The target is bis(5'-nucleosyl)-tetraphosphatase [asymmetrical] from Amygdalobacter.

Target sequence: MAREKSCGAIAFTCLNGVRYYVIVQQIDGHHGFPKGHVEGDESEIMTAMREIKEETGLEPKIMHGFRYEDSYLLPNKADTLKQVIYFLAEYSNQILVPQASEIKQIELLPYDEAYQRLEYYSLKRALHLAEHFLQTSK

Starting nanobody, numbered sequentially along the chain: QVQLQESGGGLVQPGGSLRLSCIASGRTSSLYAMGWFRQVPGKERTFVSGINLDGGSTYYVNSVKGRFTISRDRAKNTVYLQMNSLKPEDTAVYYCAAKSPDFGKYYWGQGTQVTVSS

Predicted starting complex, target first:
């Protein structure tokens, strides 16, 4: 079985007690979190950090204890398992710039708006788990 | 070291325009991003707009899209923020910021006051 693996993170910043999530819109129009394919011998975290920086300009801090996995068979490649790993990462006071070749736009959205913006239920679940993690952890 | 100097702030009526400038000096050749933040007294500094110095791509927070334009003059190491259709809620101290891998952190200007009032 062939495998494709991508890593990224649910990135957020806090301003005046409100969390804002980084939601990227890909050139093809769908919304999600910054992510990309593992290159060479990269660890999952190395891939996530590189892709976040490339797509958004951010260098966030990965939070310990959160790792969300989404795995599925590709619809038109029955022998290919797609795996996407999302970490949770916080940033503050950083310049945000989209990568023009891959990113149509970036939005900073509070939880409810971010939830509505995500089209795929697996991403809505990832966001929900991230918000829950942040509400119950210190 | 990189030093940032803002200019162009002032008092303007609602609906008016201002153009902020930020000149970078010192070891500027490795800067790869610059942008603008703003701060209202008693609140945290918030991001407004950014520009990638390599490819020129830009970002704007939703509250300023269509009204503010960030641009640069590569030859002068200067970034501009054209602010049109100004509103009272745009009143703030505006800070220029820049990022360089050589120092691993952001450089900040001292700020320039923008006041929008009738």
């Amino acid at each position: 079985m062939a495998r494709e693996k991508s890593c990224g993170a649910i990135a957020f910043t806090c301003l005046n007690g409100v969390r804002y999530y980084v939601i990227v819109q890909q050139i093809d129009g769908h919304h999600g979190f910054p992510k990309g394919h593992v290159e060479g011998d990269e660890s999952e975290i190395m891939t996530a950090m590189r892709e976040i920086k490339e797509e958004t300009g951010l260098e966030p801090k990965i939070m310990h204890g959160f790792r969300y996995e989404d795995s599925y068979l590709l619809p038109n490649k029955a022998d290919t398992l797609k795996q996407v790993i999302y970490f949770l990462a916080e940033y503050s006071n950083q310049i945000l710039v989209p990568q023009a070749s891959e990113i149509k736009q970036i939005e900073l959205l509070p939880y409810d708006e971010a939830y509505q913006r995500l089209e795929y239920y697996s991403l809505k679940r990832a966001l929900h788990l991230a918000e829950h993690f942040l509400q119950t952890s210190k | 070291q990189v030093q940032l100097q803002e200019s162009g702030g002032g008092l303007v009526q609602p609906g008016g325009s201002l153009r902020l400038s930020c000149i970078a000096s010192g070891r500027t050749s490795s800067l790869y991003a610059m942008g603008w933040f703003r701060q209202v007294p008693g609140k945290e500094r918030t991001f407004v707009s950014g520009i990638n110095l390599d490819g020129g791509s830009t970002y704007y927070v939703n509250s300023v899209k269509g009204r503010f334009t960030i641009s640069r003059d590569r030859a002068k190491n200067t970034v501009y923020l054209q602010m049109n259709s100004l509103k009272p809620e745009d009143t703030a101290v505006y800070y220029c910021a820049a990022k360089s891998p050589d120092f691993g952190k952001y450089y900040w200007g001292q700020g320039t006051q923008v006041t929008v009032s009738s």

Every structure and binding outcome here is a computational prediction, not an assay result.

Which is predicted to bind more strongly, Y32R or the starting design? The starting design, by far. Binder Y32 in CDR1 hydrogen-bonds to target E59. Arginine could in principle pair with that acid, yet no reliable pose emerges, suggesting that tyrosine's shape matters in this starting arrangement.

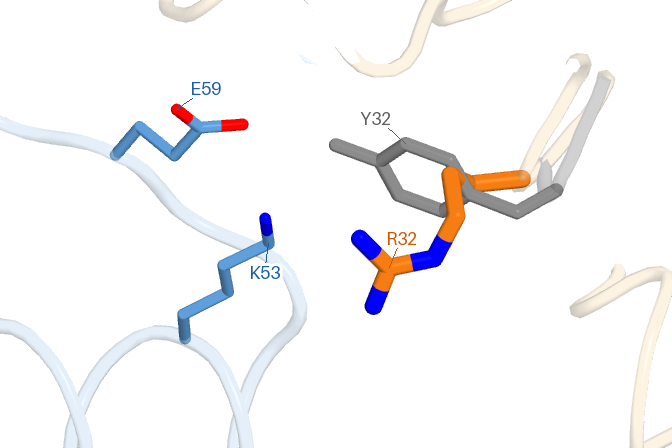
Y32R overlaid on the earlier pose near target K53 and E59, with the old side chain gray, the new one orange and target residues blue. Only one of the repeated predictions is pictured each time, with dashes for its possible hydrogen bonds; the text follows the consensus of the predictions, so the two can differ.

If the binder carried Y32E/G35L, would predicted binding strengthen? No, it would weaken sharply. In CDR1, glutamate brings like charge toward target E59, while leucine adds bulk where G35 grazes target I95. Either could explain why the model cannot place the binder confidently.

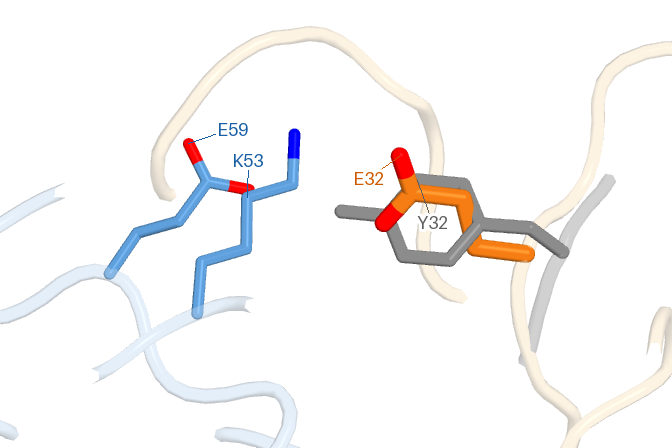
Y32E overlaid on the earlier pose near target K53 and E59.

Is Y32R/I51T expected to bind better or worse than the current lead, still the starting design? Much worse. Threonine shortens a CDR2 residue that only brushes target V97, and the pose is uncertain. Y32R fares badly alone, so this says little about I51T.

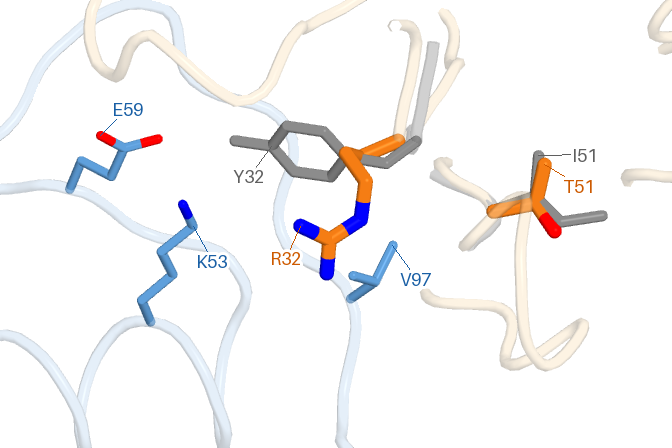
Y32R/I51T overlaid on the earlier pose near target K53, E59 and V97.

For predicted binding, is G50V/Y106R an upgrade or a downgrade? A large downgrade. G50 in CDR2 lightly touches target I95, L96 and V97, while Y106 in CDR3 packs against target Q94 and I95 and hydrogen-bonds to the I95 backbone. Crowding or loss of the ring could account for the unsettled pose.

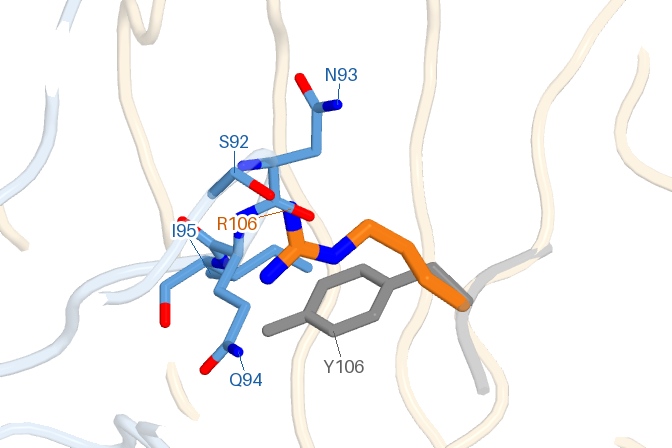
Y106R overlaid on the earlier pose near target S92, N93, Q94 and I95.

Could A98I give a tighter modelled hold? No, a far looser one. Binder A98, at the base of CDR3, just reaches target I95. Isoleucine might seem a natural partner, but no convincing complex forms, perhaps for lack of room.

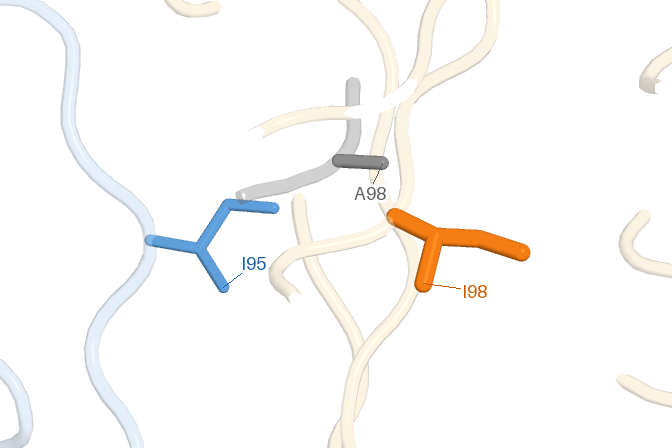
A98I beside target I95.

Which ranks higher in predicted binding, G55S/F103P or the current lead? The candidate, by a wide margin, and it takes the lead. CDR2 position 55 makes no lasting contact before or after. In CDR3, F103 has none either, but P103 grazes target E59, and neighboring G104 gains a backbone hydrogen bond to that acid. This comes despite binder A33 and N52 losing their packing on target I95 and V97, and binder K99 nearing the like-charged target K53. Proline may stiffen the loop in a useful shape, though neither mutation is tested alone.

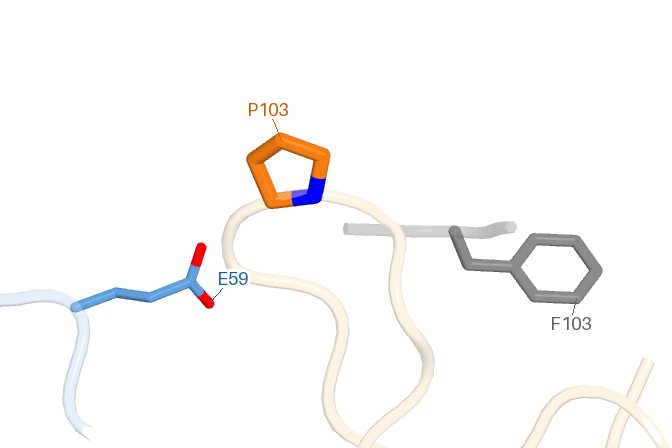
F103P near target E59, with the old binder overlaid on the new pose.

Would Y59K/P103L strengthen computed binding? No, it would weaken greatly. Binder Y59 in CDR2 lies against target L96, P98 and I106 and hydrogen-bonds to the I106 backbone. Lysine brings charge to this greasy patch, while leucine removes proline's constraint near target E59. Either may be why no dependable pose remains.

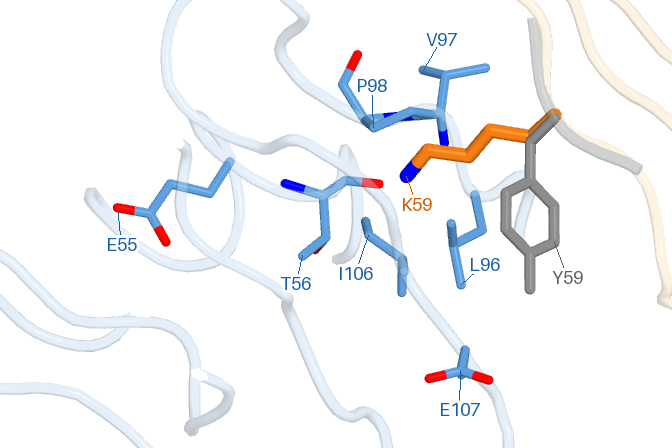
Y59K overlaid on the earlier pose near target L96, V97, P98, I106 and E107.

Should G35A/G104A bind better or worse, according to the prediction? Far worse, with no trustworthy pose. Each mutation adds just a methyl group, one near target I95 and the other where the CDR3 backbone bonds to target E59. Tight space or a need for glycine's flexibility could be responsible.

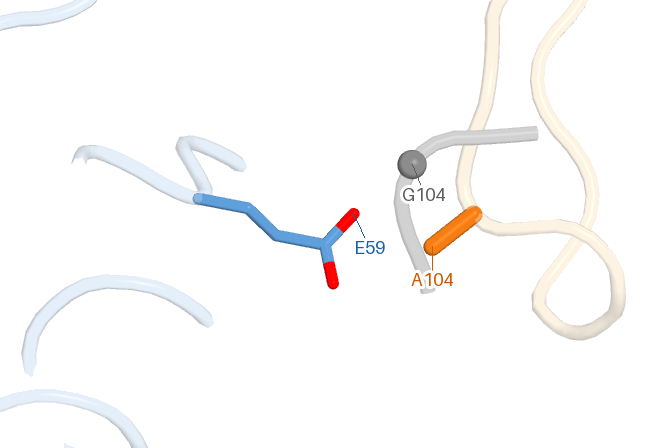
G104A overlaid on the earlier pose near target E59.

Is G35A/Y106G a predicted upgrade or downgrade? A steep downgrade, and the binder's placement becomes unclear. Glycine strips away the ring that covers target Q94 and I95, a plausible cause, although G35A also adds bulk near I95.

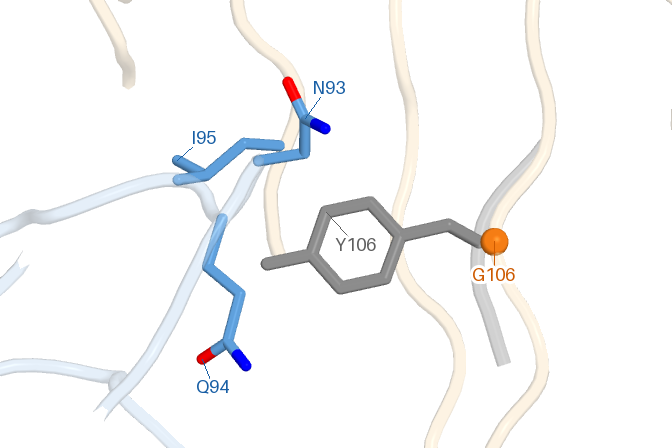
Y106G overlaid on the earlier pose near target N93, Q94 and I95.

Could Y106R alone tighten the predicted hold? No, it loosens it greatly, leaving no reliable pose. With this mutation isolated, a flexible, charged side chain appears a poor substitute for tyrosine's flat packing and its hydrogen bond to the target I95 backbone.

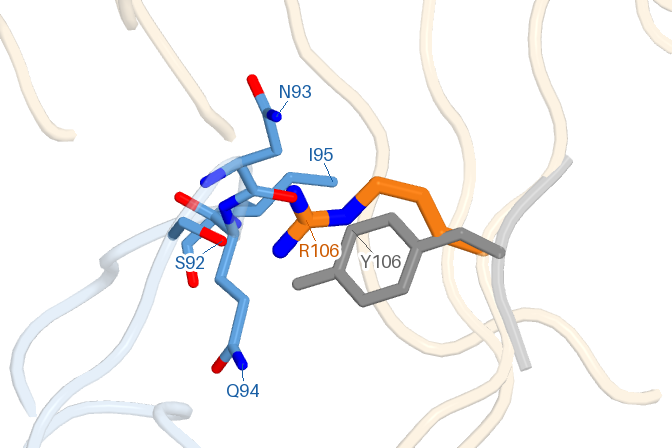
Y106R overlaid on the earlier pose beside target residues S92 through I95.

Between Y32K/D54K and the current lead, which is modelled to bind more strongly? The candidate, so both mutations carry forward. Binder Y32 by now only skims target K53 and G57, which may make it easier to replace than at the start. Neither new lysine makes a steady contact, nor does the outgoing D54 in CDR2. Binder K99 is no longer close to target K53, possibly easing repulsion, but the contacts do not show which mutation helps.

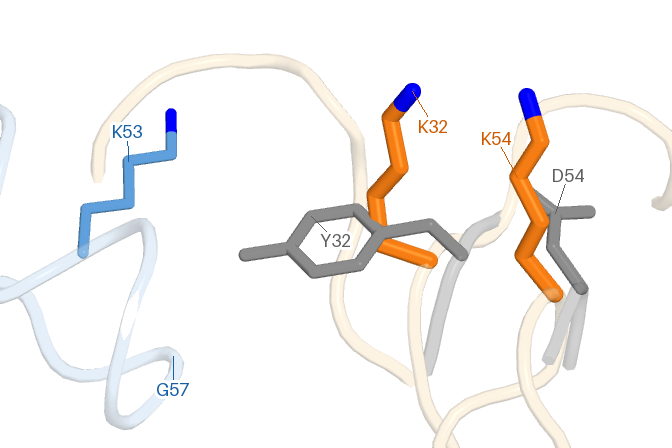
Y32K/D54K with target K53 and G57.

With G50A, would predicted binding get stronger? No, much weaker. Binder G50 sits just within reach of target I95 and V97, and a single added methyl leaves the pose in doubt. The framework and CDR2 probably lie too close to this hydrophobic stretch to admit a side chain here.

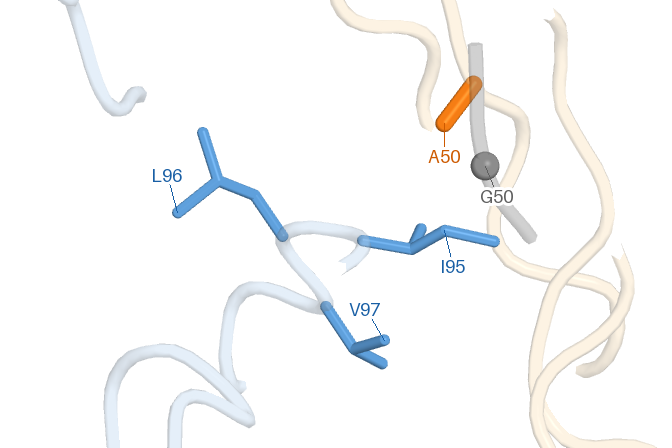
G50A beside target I95, L96 and V97.

Is P103Y expected to bind better or worse? Neither; it is about the same, and proline stays. Where proline only brushes target E59, tyrosine packs against target M49 and E59 and hydrogen-bonds to the target P60 backbone. The added contacts may merely offset the loss of loop rigidity.

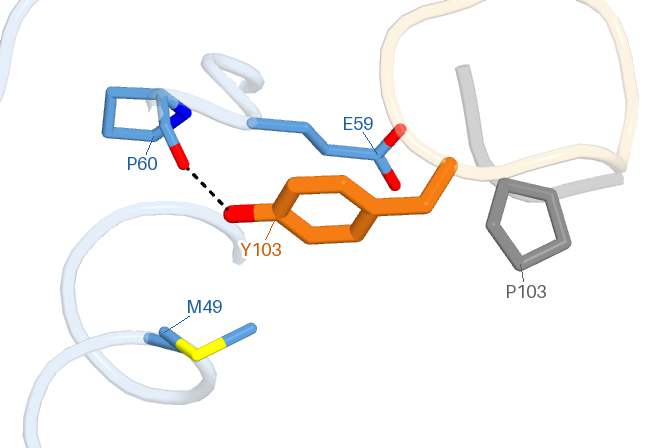
P103Y with target M49, E59 and P60.

Does N52L come out as an upgrade or a downgrade in computed binding? A major downgrade. Binder N52 in CDR2 rests against target V97 in the current lead. Leucine would seem to suit valine, yet no clear pose results, hinting that the nearby target backbone favors a compact polar amide.

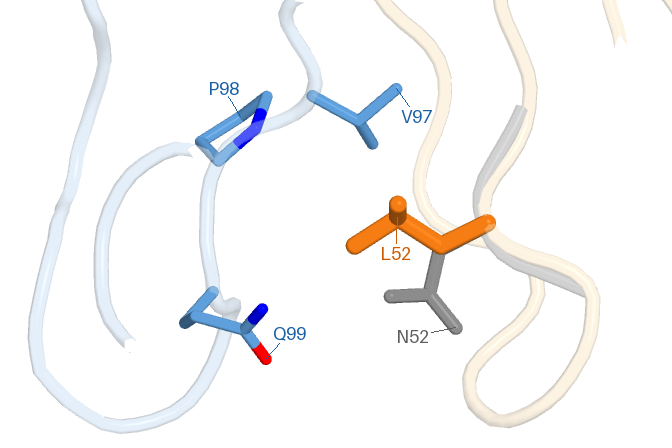
N52L overlaid on the earlier pose near target V97, P98 and Q99.

Could Y59M give a tighter modelled grip? Yes, and it becomes the current lead. Binder Y59 at this stage packs on target L96, P98 and I106, whereas methionine reaches L96, V97, I106 and E107. Elsewhere, binder R45 gains a hydrogen bond to target N93, binder T46 packs against target L15, and binder N52 bonds to the target P98 backbone. A flexible, nonpolar chain may fit this patch better and let neighboring residues settle in.

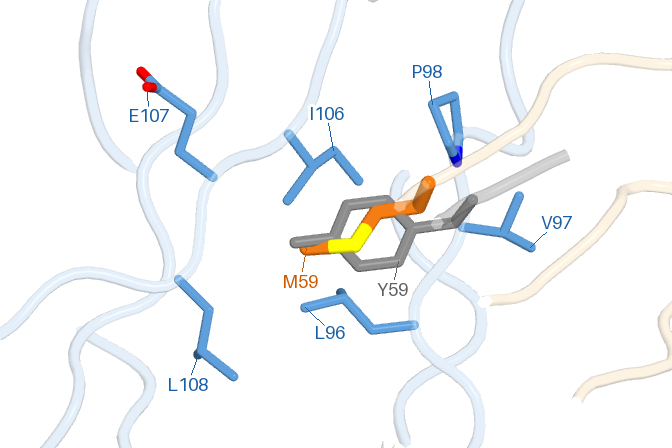
Y59M among target L96, V97, P98, I106, E107 and L108.

Which has the stronger predicted binding, G50D/G104N or the current lead? The lead, by a long way. Aspartate puts bulk and charge beside target I95 and V97, while asparagine replaces the glycine that bonds to target E59. The candidate has no credible pose. Since even alanine is costly at position 50, G50D may be enough to explain this.

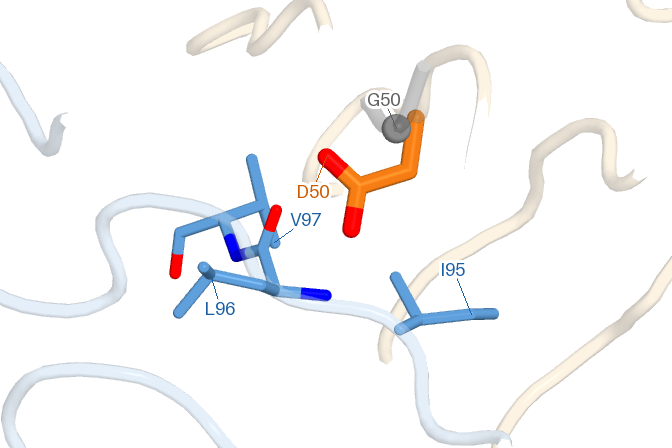
G50D overlaid on the earlier pose near target I95, L96 and V97.

If the binder carried S57P, would computed binding strengthen? No, it would stay about the same, so serine is kept. Both residues pack against target P98 from CDR2, suggesting that either small side chain serves. Binder E44 gains a backbone hydrogen bond to target N16, with no evident benefit.

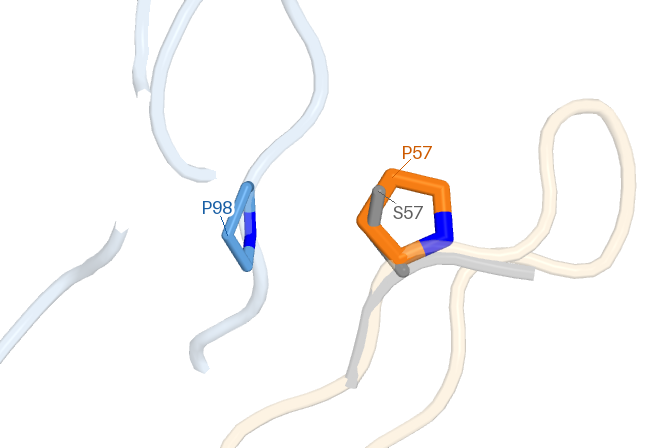
S57P beside target P98.

Is M59W/Y106F predicted to bind better or worse? Far worse, with no well-defined pose. Tryptophan may be too bulky for methionine's place among target L96, V97, I106 and E107. Phenylalanine keeps the ring at binder position 106 but lacks the hydroxyl for bonding to the target I95 backbone. Their effects cannot be separated.

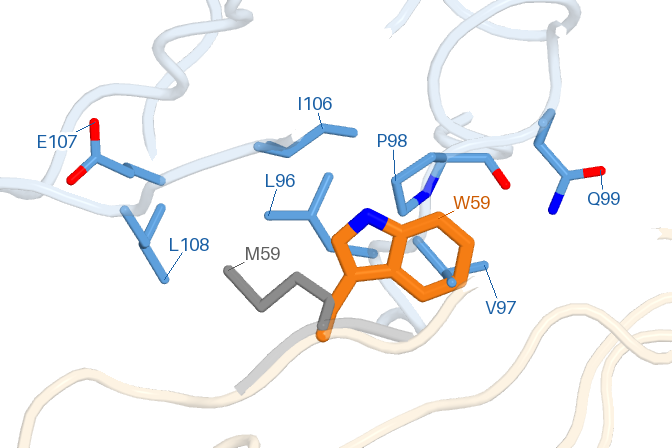
M59W overlaid on the earlier pose near target L96 through Q99 and I106 through L108.

The best design overall carries Y32K/D54K/G55S/Y59M/F103P. It is predicted to bind far better than the start, with a confidently modelled interface.

Final sequence: QVQLQESGGGLVQPGGSLRLSCIASGRTSSLKAMGWFRQVPGKERTFVSGINLKSGSTMYVNSVKGRFTISRDRAKNTVYLQMNSLKPEDTAVYYCAAKSPDPGKYYWGQGTQVTVSS

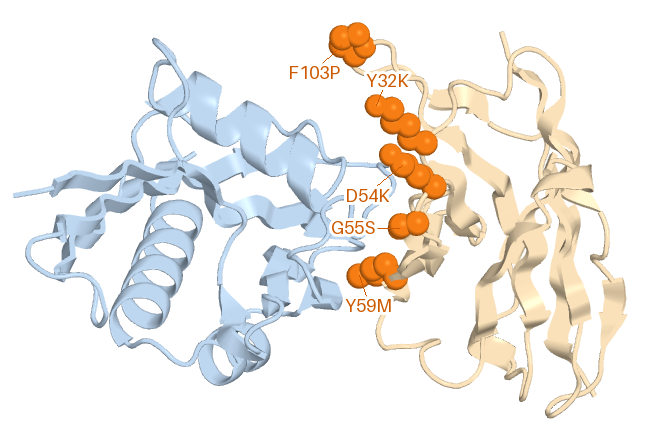
The whole final complex, with the target pale blue, the binder pale orange and side chains that differ from the start as orange spheres.

The predictions favor a binder that fits closely along the target's loop from N93 to P98. Binder framework residues F37, F47 and W108 supply aromatic packing there, R45 hydrogen-bonds to target N93, and K43, E44 and T46 meet target L15 and N16. Binder position 106 favors tyrosine, which offers both a ring and a hydrogen bond at target I95. In CDR2, the predictions prefer flexible, nonpolar methionine at 59, polar asparagine at 52 and glycine at 50, while 57 accepts serine or proline.

At target E59, the favored design uses a salt bridge from binder K99, even though that lysine again lies near target K53, and a backbone hydrogen bond from G104. Proline and tyrosine serve about equally at binder position 103. S55, K32 and K54 arrive in paired mutations, so their individual value is unknown.

The predictions argue against added bulk at binder positions 50 and 98, leucine at 52 and arginine at 106. Replacing G35 or G104, or putting lysine or tryptophan at 59, also looks risky, though these are tried only alongside other mutations.